# Shaping a nanobody against the toxin RelE

Our target is the addiction module toxin RelE, from an unclassified Bacteroides: MIRRIIFHKHHFLEFYQNLDSEVQEKIEYVFYIIRNSEIIPSKFFKSLEGAEGLYEIRIQFSNNIFRIFCFFDEDHIVILLHGLQKKSQKLLKKEIIKAAYLRQEYYREKGIKKS

Our starting binder is this nanobody: QVQLVESGGGLVQAGGSLRLSCAVSGRTFGIDVMGWFRQAPGKEREFVATILWNDGDTLYADSVKGRFTISRDTAKNMVFLQMNSLKIEDTALYYCAVIFLLSLPKPGSGEKRSYWGQGTQVTVSS

Predicted starting complex, target first:
């Protein structure tokens, strides 16, 4: 294992618990790849344009695309922020803004714990 | 093999308090989430509370917010549910659950994501 994945709050779990079991299994497979592969295939993992340091984990199952926003803390720790099933470009922009906010929240809380 | 043991249930008058405990044994590393669920006679099992193992973040069902508190002891692999201001409708069999999601050892195994205890009965009388 060369990366660790952790939650920031319950946002990802709230998204995850409502997914069909087949989608959940695909997410688990992609998480395994992210934790263990030196190079993550770009079909599963992309940086977000216009959102420095944010990434999306992409899950395709049948005709559906699911996106999980995340970022790296300390180079090897992947912080899961939240997920969605993409339906429109307008909704995607709002969810990227939310992801950026959640990252700021993560660092604010981390700074408190360290101080 | 994962085992969960609940304790702390019992009979209590409305308005009273109880504290439930749950210990995880067997596989004790890689715990991601622990939580409490309950099932009253003739009803479906319902969510009560969850706690994230890494940061201690909590989530509660609306019906228990402000009355119940979930907590964890990561050194002992235990989760607790402090139940205050108990109501008759809180009467149920309370189950502890553990979830392994982000640390599954093998890809595509279909391995169980969750394990459940046998439950501890909570009965609230008027």

Let's look at the site. RelE offers a strand from Ile5 to His8, then Lys9 in a loop, then helical surfaces running from His10 to Arg35. The nanobody's CDR2 loop sits by target Lys9 and His10, while CDR3 covers hydrophobic residues such as target Phe7 and Phe31.

Numbering is sequential along each chain, with no antibody scheme, and all substitutions are in the binder. Every structure and outcome here is computed, and none is measured.

## Leucine 52 to tyrosine, proline 107 to valine

The predicted verdict against the starting design: strongly destabilizing for binding. In CDR2, Leu52 rests against target Phe7, Lys9 and His10, while Pro107 in CDR3 meets target Tyr29 and Tyr32. The mutant cannot be placed reliably; tyrosine may be too bulky here.

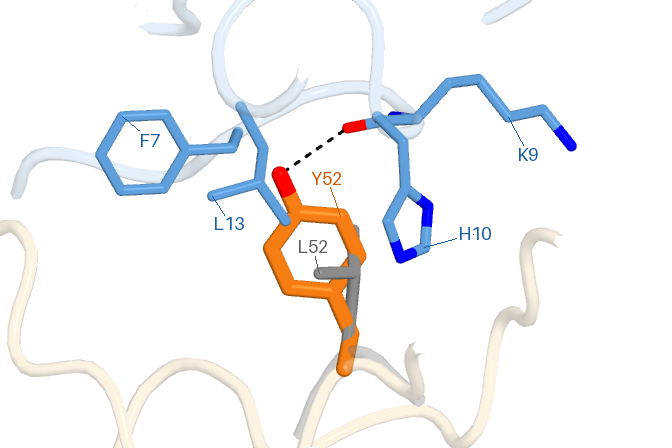
Leucine 52 (old side chain, gray) to tyrosine (new, orange), beside target Phe7, Lys9 and His10 (blue). In every panel, a dashed line is a polar contact in that particular model; the discussion ignores those that don't recur across predictions.

## Leucine 52 to asparagine, leucine 102 to glutamine, proline 105 to leucine

The short version: much worse predicted binding. Binder Pro105 only grazes target Tyr32, but both original leucines cover target Phe7. Making them polar plausibly undermines that hydrophobic packing, and no convincing complex emerges.

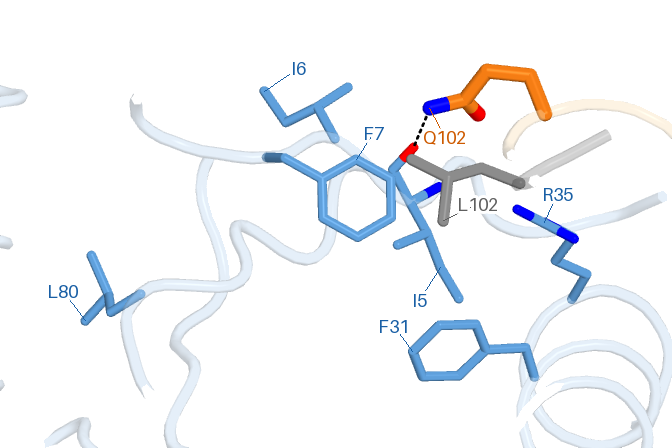
Leucine 102 to glutamine, near target Ile5, Phe7 and Phe31.

## Aspartate 32 to tyrosine, threonine 50 to leucine, leucine 104 to glycine

With these substitutions, predicted binding weakens sharply. Asp32 in CDR1 makes little contact. Leucine cannot reproduce Thr50's hydrogen bond to target His10, and glycine may loosen the backbone that bonds to target Arg35. The mutant's placement is too uncertain to tell.

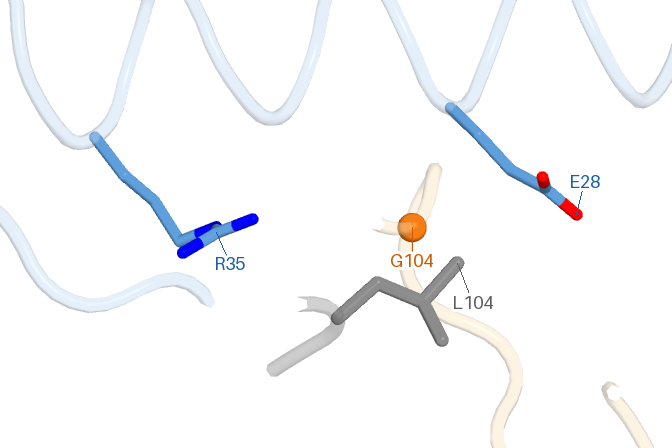
Leucine 104 to glycine, overlaid on the earlier pose, near target Glu28 and Arg35.

## Leucine 52 to valine, aspartate 57 to serine, leucine 102 to methionine

This mutant's modelled grip tightens, and it becomes the current lead. Val52 keeps leucine's partners, while Ser57 gives up a salt bridge to target Lys9 and hydrogen bonds to His10. Met102 trades target Ile6 for Phe12. Its flexible chain may suit this hydrophobic patch, though we cannot credit it alone.

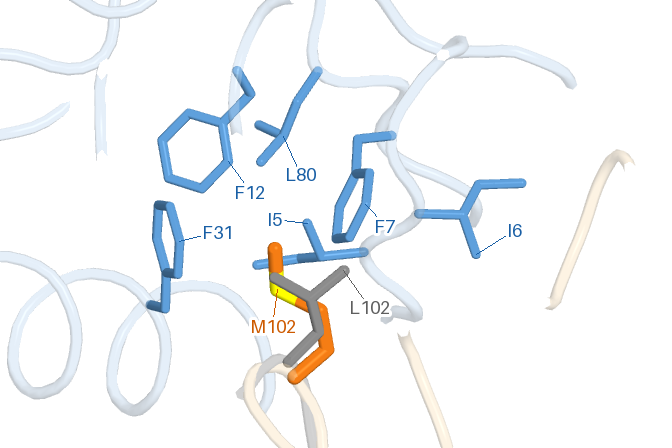
Leucine 102 to methionine, among target Ile5, Phe7, Phe12 and Phe31.

## Leucine 59 to isoleucine, isoleucine 99 to arginine, leucine 104 to aspartate, lysine 106 to arginine

We make these changes, and the predicted outcome is an improvement. In CDR2, Ile59 extends from target His10 to Leu13 and Glu14. In CDR3, position 99 had no steady partner, but arginine lies against target Tyr16 and hydrogen-bonds to Gln24.

Asp104 leaves target Glu28 and Arg35 for Tyr32, to which binder Arg106 adds a hydrogen bond. Binder Thr50 also switches from target His10 to Gln17. All four substitutions carry forward.

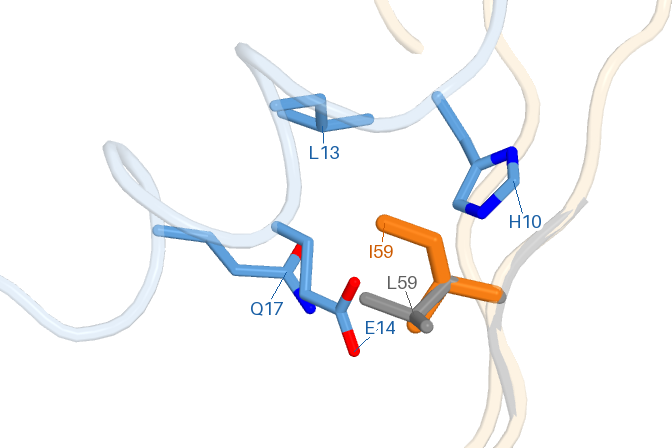
Leucine 59 to isoleucine, with the old binder overlaid on the new pose, near target His10, Leu13 and Glu14.

## Aspartate 32 to tyrosine, serine 57 to glutamate, isoleucine 59 to glutamate, arginine 113 to isoleucine

In this mutant, predicted binding is greatly diminished, with no dependable pose. Isoleucine cannot keep the salt bridge from CDR3's Arg113 to target Glu28, and Glu59 might be repelled by target Glu14.

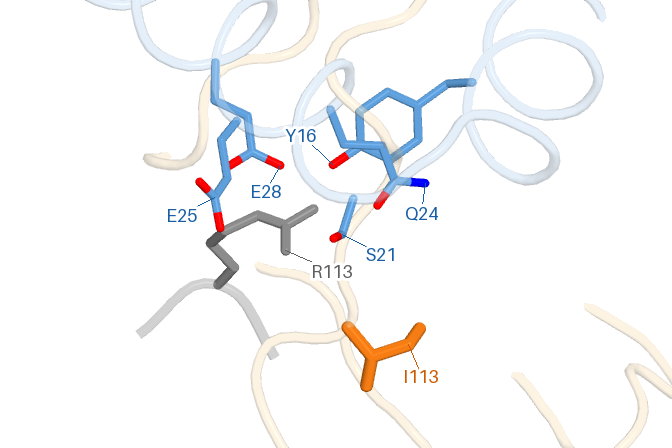
Arginine 113 to isoleucine, overlaid on the earlier pose, near target Gln24, Glu25 and Glu28.

## Threonine 58 to asparagine, serine 103 to glycine

The computed verdict: stabilizing for binding, so this becomes the current lead. Position 58 only brushes target His10 either way. Gly103 turns a glancing contact with target Arg35 into a backbone hydrogen bond, perhaps because glycine bends more freely. Binder Ser57 also gains a bond to the backbone of target His10.

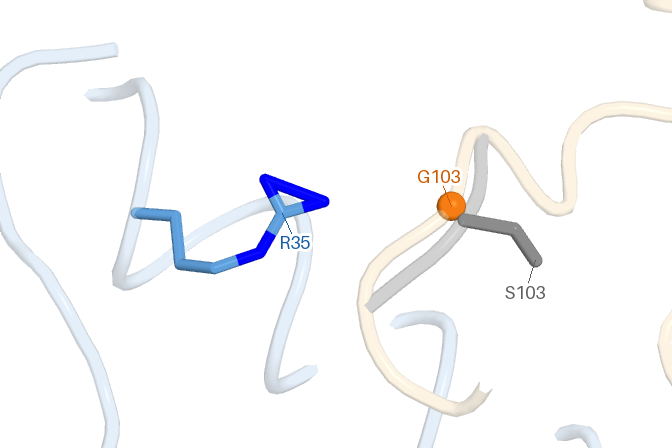
Serine 103 to glycine, beside target Arg35.

## Isoleucine 59 to leucine, glycine 103 to serine, aspartate 104 to leucine, arginine 106 to lysine

In short, we expect much worse binding. These starting residues undo several gains: position 59 loses target Leu13, 103 loses its bond to target Arg35, 104 moves from target Tyr32 to Glu28, and 106 stops hydrogen-bonding to that tyrosine.

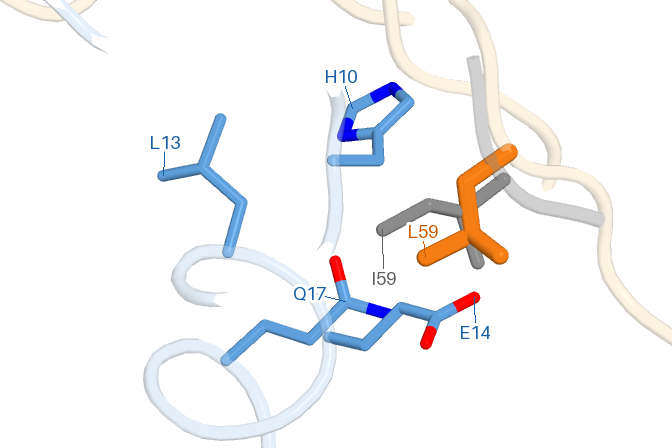
Isoleucine 59 to leucine, near target His10, Leu13 and Glu14.

## Isoleucine 59 to tyrosine, arginine 99 to glutamine, aspartate 104 to tryptophan, arginine 113 to tyrosine

With this set, modelled binding weakens greatly, and no clear pose emerges. In the current lead, both arginines form salt bridges to target Glu28, and Arg113 also pairs with target Glu25. Removing those charges probably hurts, and the bulky rings may crowd the interface.

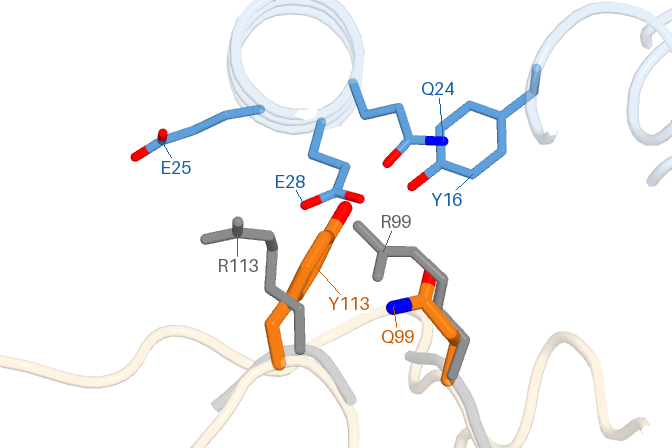
Arginine 113 to tyrosine and arginine 99 to glutamine, overlaid on the earlier pose, near target Glu25 and Glu28.

## Aspartate 55 to asparagine, arginine 113 to asparagine

The predicted grip stays about the same, and we keep the current lead. Asn55 in CDR2 retains a hydrogen bond to the target backbone at Lys9 and adds one at Phe7. Asn113 replaces its salt bridges with a hydrogen bond to target Glu28. So the charge at 113 seems dispensable, at least in this pairing.

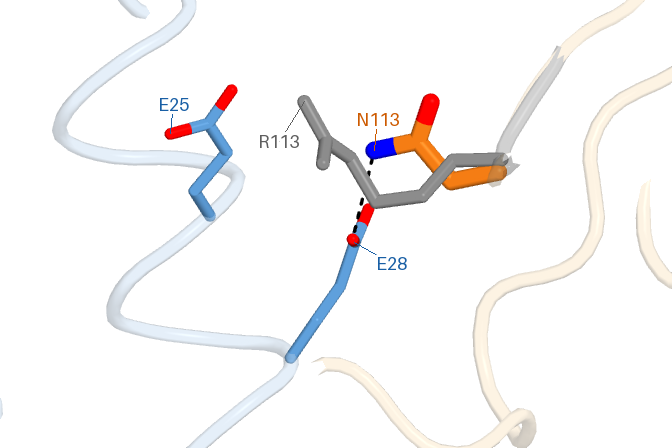
Arginine 113 to asparagine, beside target Glu25 and Glu28.

## Threonine 50 to isoleucine, arginine 99 to tyrosine, arginine 113 to tyrosine

The computed outcome of these changes is a steep decline in binding. Isoleucine lacks the hydroxyl for bonding to target Gln17, and neither tyrosine can form a salt bridge to target Glu28. Without a trustworthy pose, these remain plausible causes only.

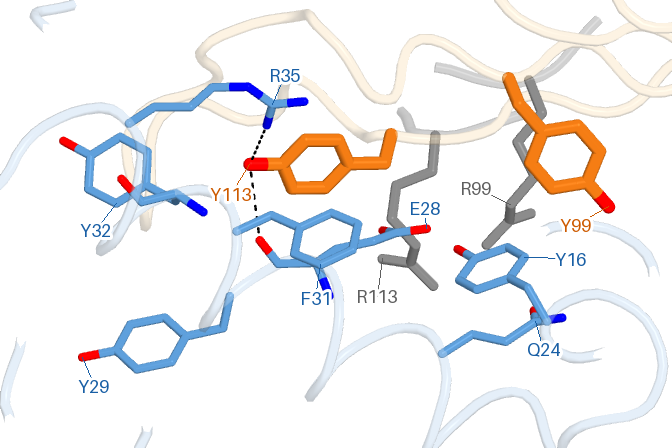
Arginines 99 and 113 to tyrosine, with target Tyr16, Gln24 and Glu28.

## Methionine 102 to phenylalanine, arginine 106 to tyrosine

This mutant's expected binding is greatly diminished. Phe102 keeps most of methionine's partners and reaches target Leu80, but Tyr106 lets go of target Tyr32. That loss may matter, or the rigid ring at 102 may disturb the loop.

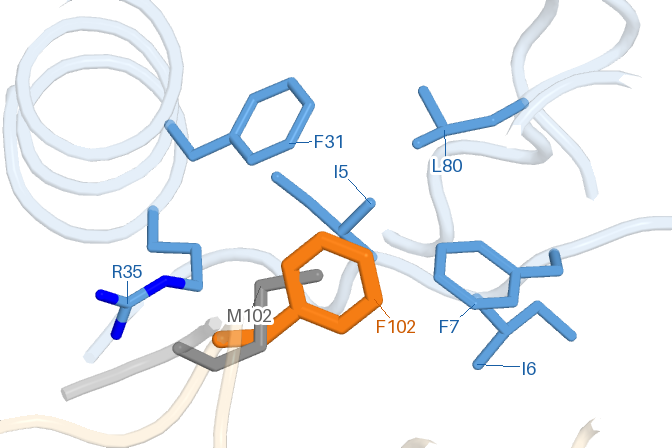
Methionine 102 to phenylalanine, among target Phe7, Phe31 and Leu80.

## Serine 57 to arginine, aspartate 104 to isoleucine, proline 105 to alanine

The predicted verdict: strongly destabilizing, with no reliable placement. Arginine would put a large positive group where serine fits beside target Lys9. The other substitutions may disrupt CDR3's packing against target Tyr29 and Tyr32.

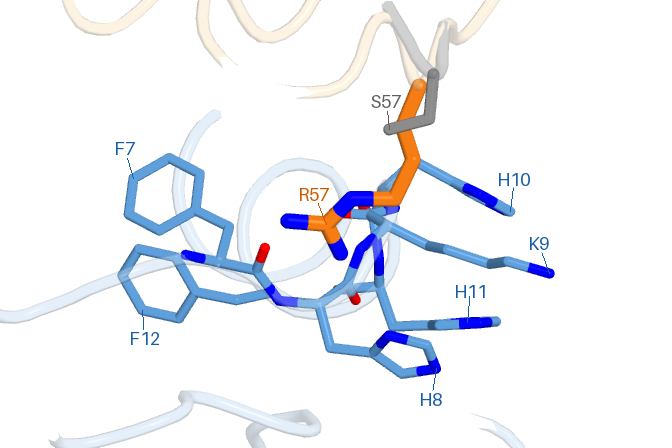
Serine 57 to arginine, overlaid on the earlier pose, near target Lys9 and His10.

## Valine 52 to leucine, serine 57 to asparagine, leucine 101 to valine, arginine 113 to histidine

Briefly, the prediction is far worse binding. The binder shifts, with Leu52 and Asn57 meeting target Lys9 and His10. Val101 leaves target Phe7, Phe12 and Tyr16 for Arg35, and His113 forms no salt bridges. Valine may be too short for that aromatic cluster.

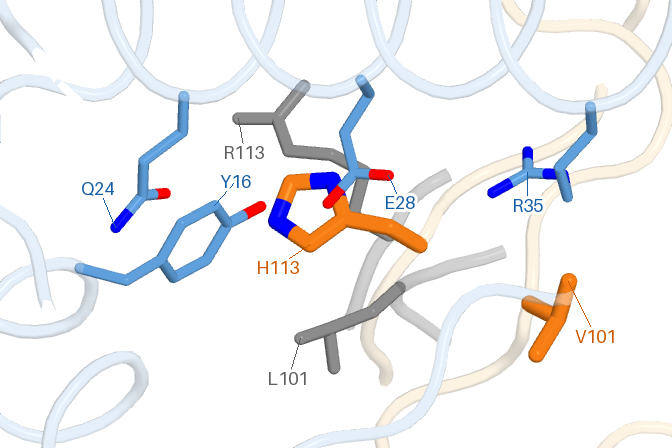
Leucine 101 to valine and arginine 113 to histidine, with the old binder overlaid on the new pose, near target Tyr16, Glu28 and Arg35.

## Valine 52 to leucine, asparagine 58 to threonine, isoleucine 59 to leucine

With these reversions, predicted binding weakens sharply. Leu52 adds contact with target Lys9, and position 58 stays peripheral. Once again, Leu59 misses target Leu13 and binder Thr50 loses target Gln17, suggesting that isoleucine's branching fits better.

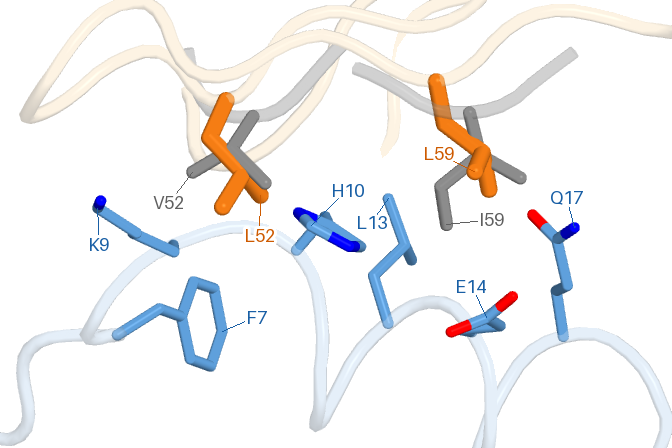
Valine 52 and isoleucine 59 to leucine, near target Phe7, Leu13 and Gln17.

## Isoleucine 59 to phenylalanine, methionine 102 to arginine, proline 105 to alanine

The modelled grip loosens greatly. Phe59 keeps isoleucine's partners, but Arg102 abandons target Ile5, Phe7 and Phe31, probably because burying a charge is costly. Ala105 merely skims target Tyr32, and binder Arg99 loses its polar contacts.

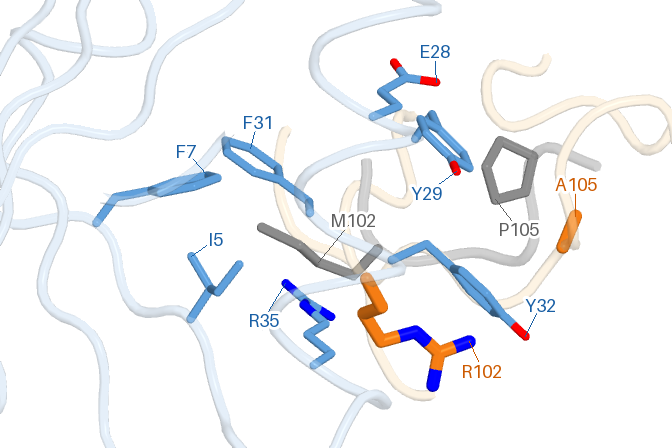
Methionine 102 to arginine and proline 105 to alanine, with target Phe7, Phe31 and Tyr32.

## What RelE wants from a binder

The best design is the one completed by threonine 58 to asparagine and serine 103 to glycine. It also carries Val52, Ser57, Ile59, Arg99, Met102, Asp104 and Arg106. Its interface is confidently modelled, and its predicted binding is far better than at the start.

Here is its sequence: QVQLVESGGGLVQAGGSLRLSCAVSGRTFGIDVMGWFRQAPGKEREFVATIVWNDGSNIYADSVKGRFTISRDTAKNMVFLQMNSLKIEDTALYYCAVRFLMGDPRPGSGEKRSYWGQGTQVTVSS

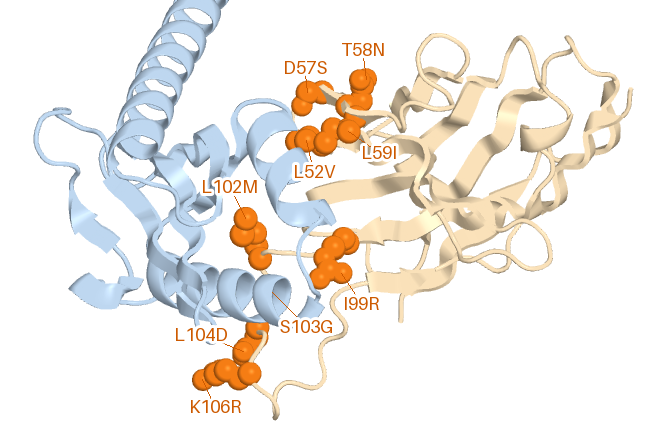
The final complex, with the target pale blue, the binder pale orange and substituted side chains as orange spheres.

Because substitutions always come in groups, our lessons about single positions are inferences. In CDR3, the predictions favor hydrophobic Leu101 and Met102 against the target's aromatic patch, and Arg99 reaching target Tyr16, Gln24 and Glu28. They favor Gly103 beside target Arg35, with binder Asp104, Pro105 and Arg106 around target Tyr32. Position 113 seems to need a polar partner for target Glu28, though not necessarily a charged one.

In CDR2, they favor compact, branched Val52 and Ile59 against target Leu13, with small hydrogen-bonding residues at 50, 55 and 57. They disfavor combinations that put a polar or charged group at 102, enlarge 52 or 57, shorten 101, or remove the arginine at 99 or 106.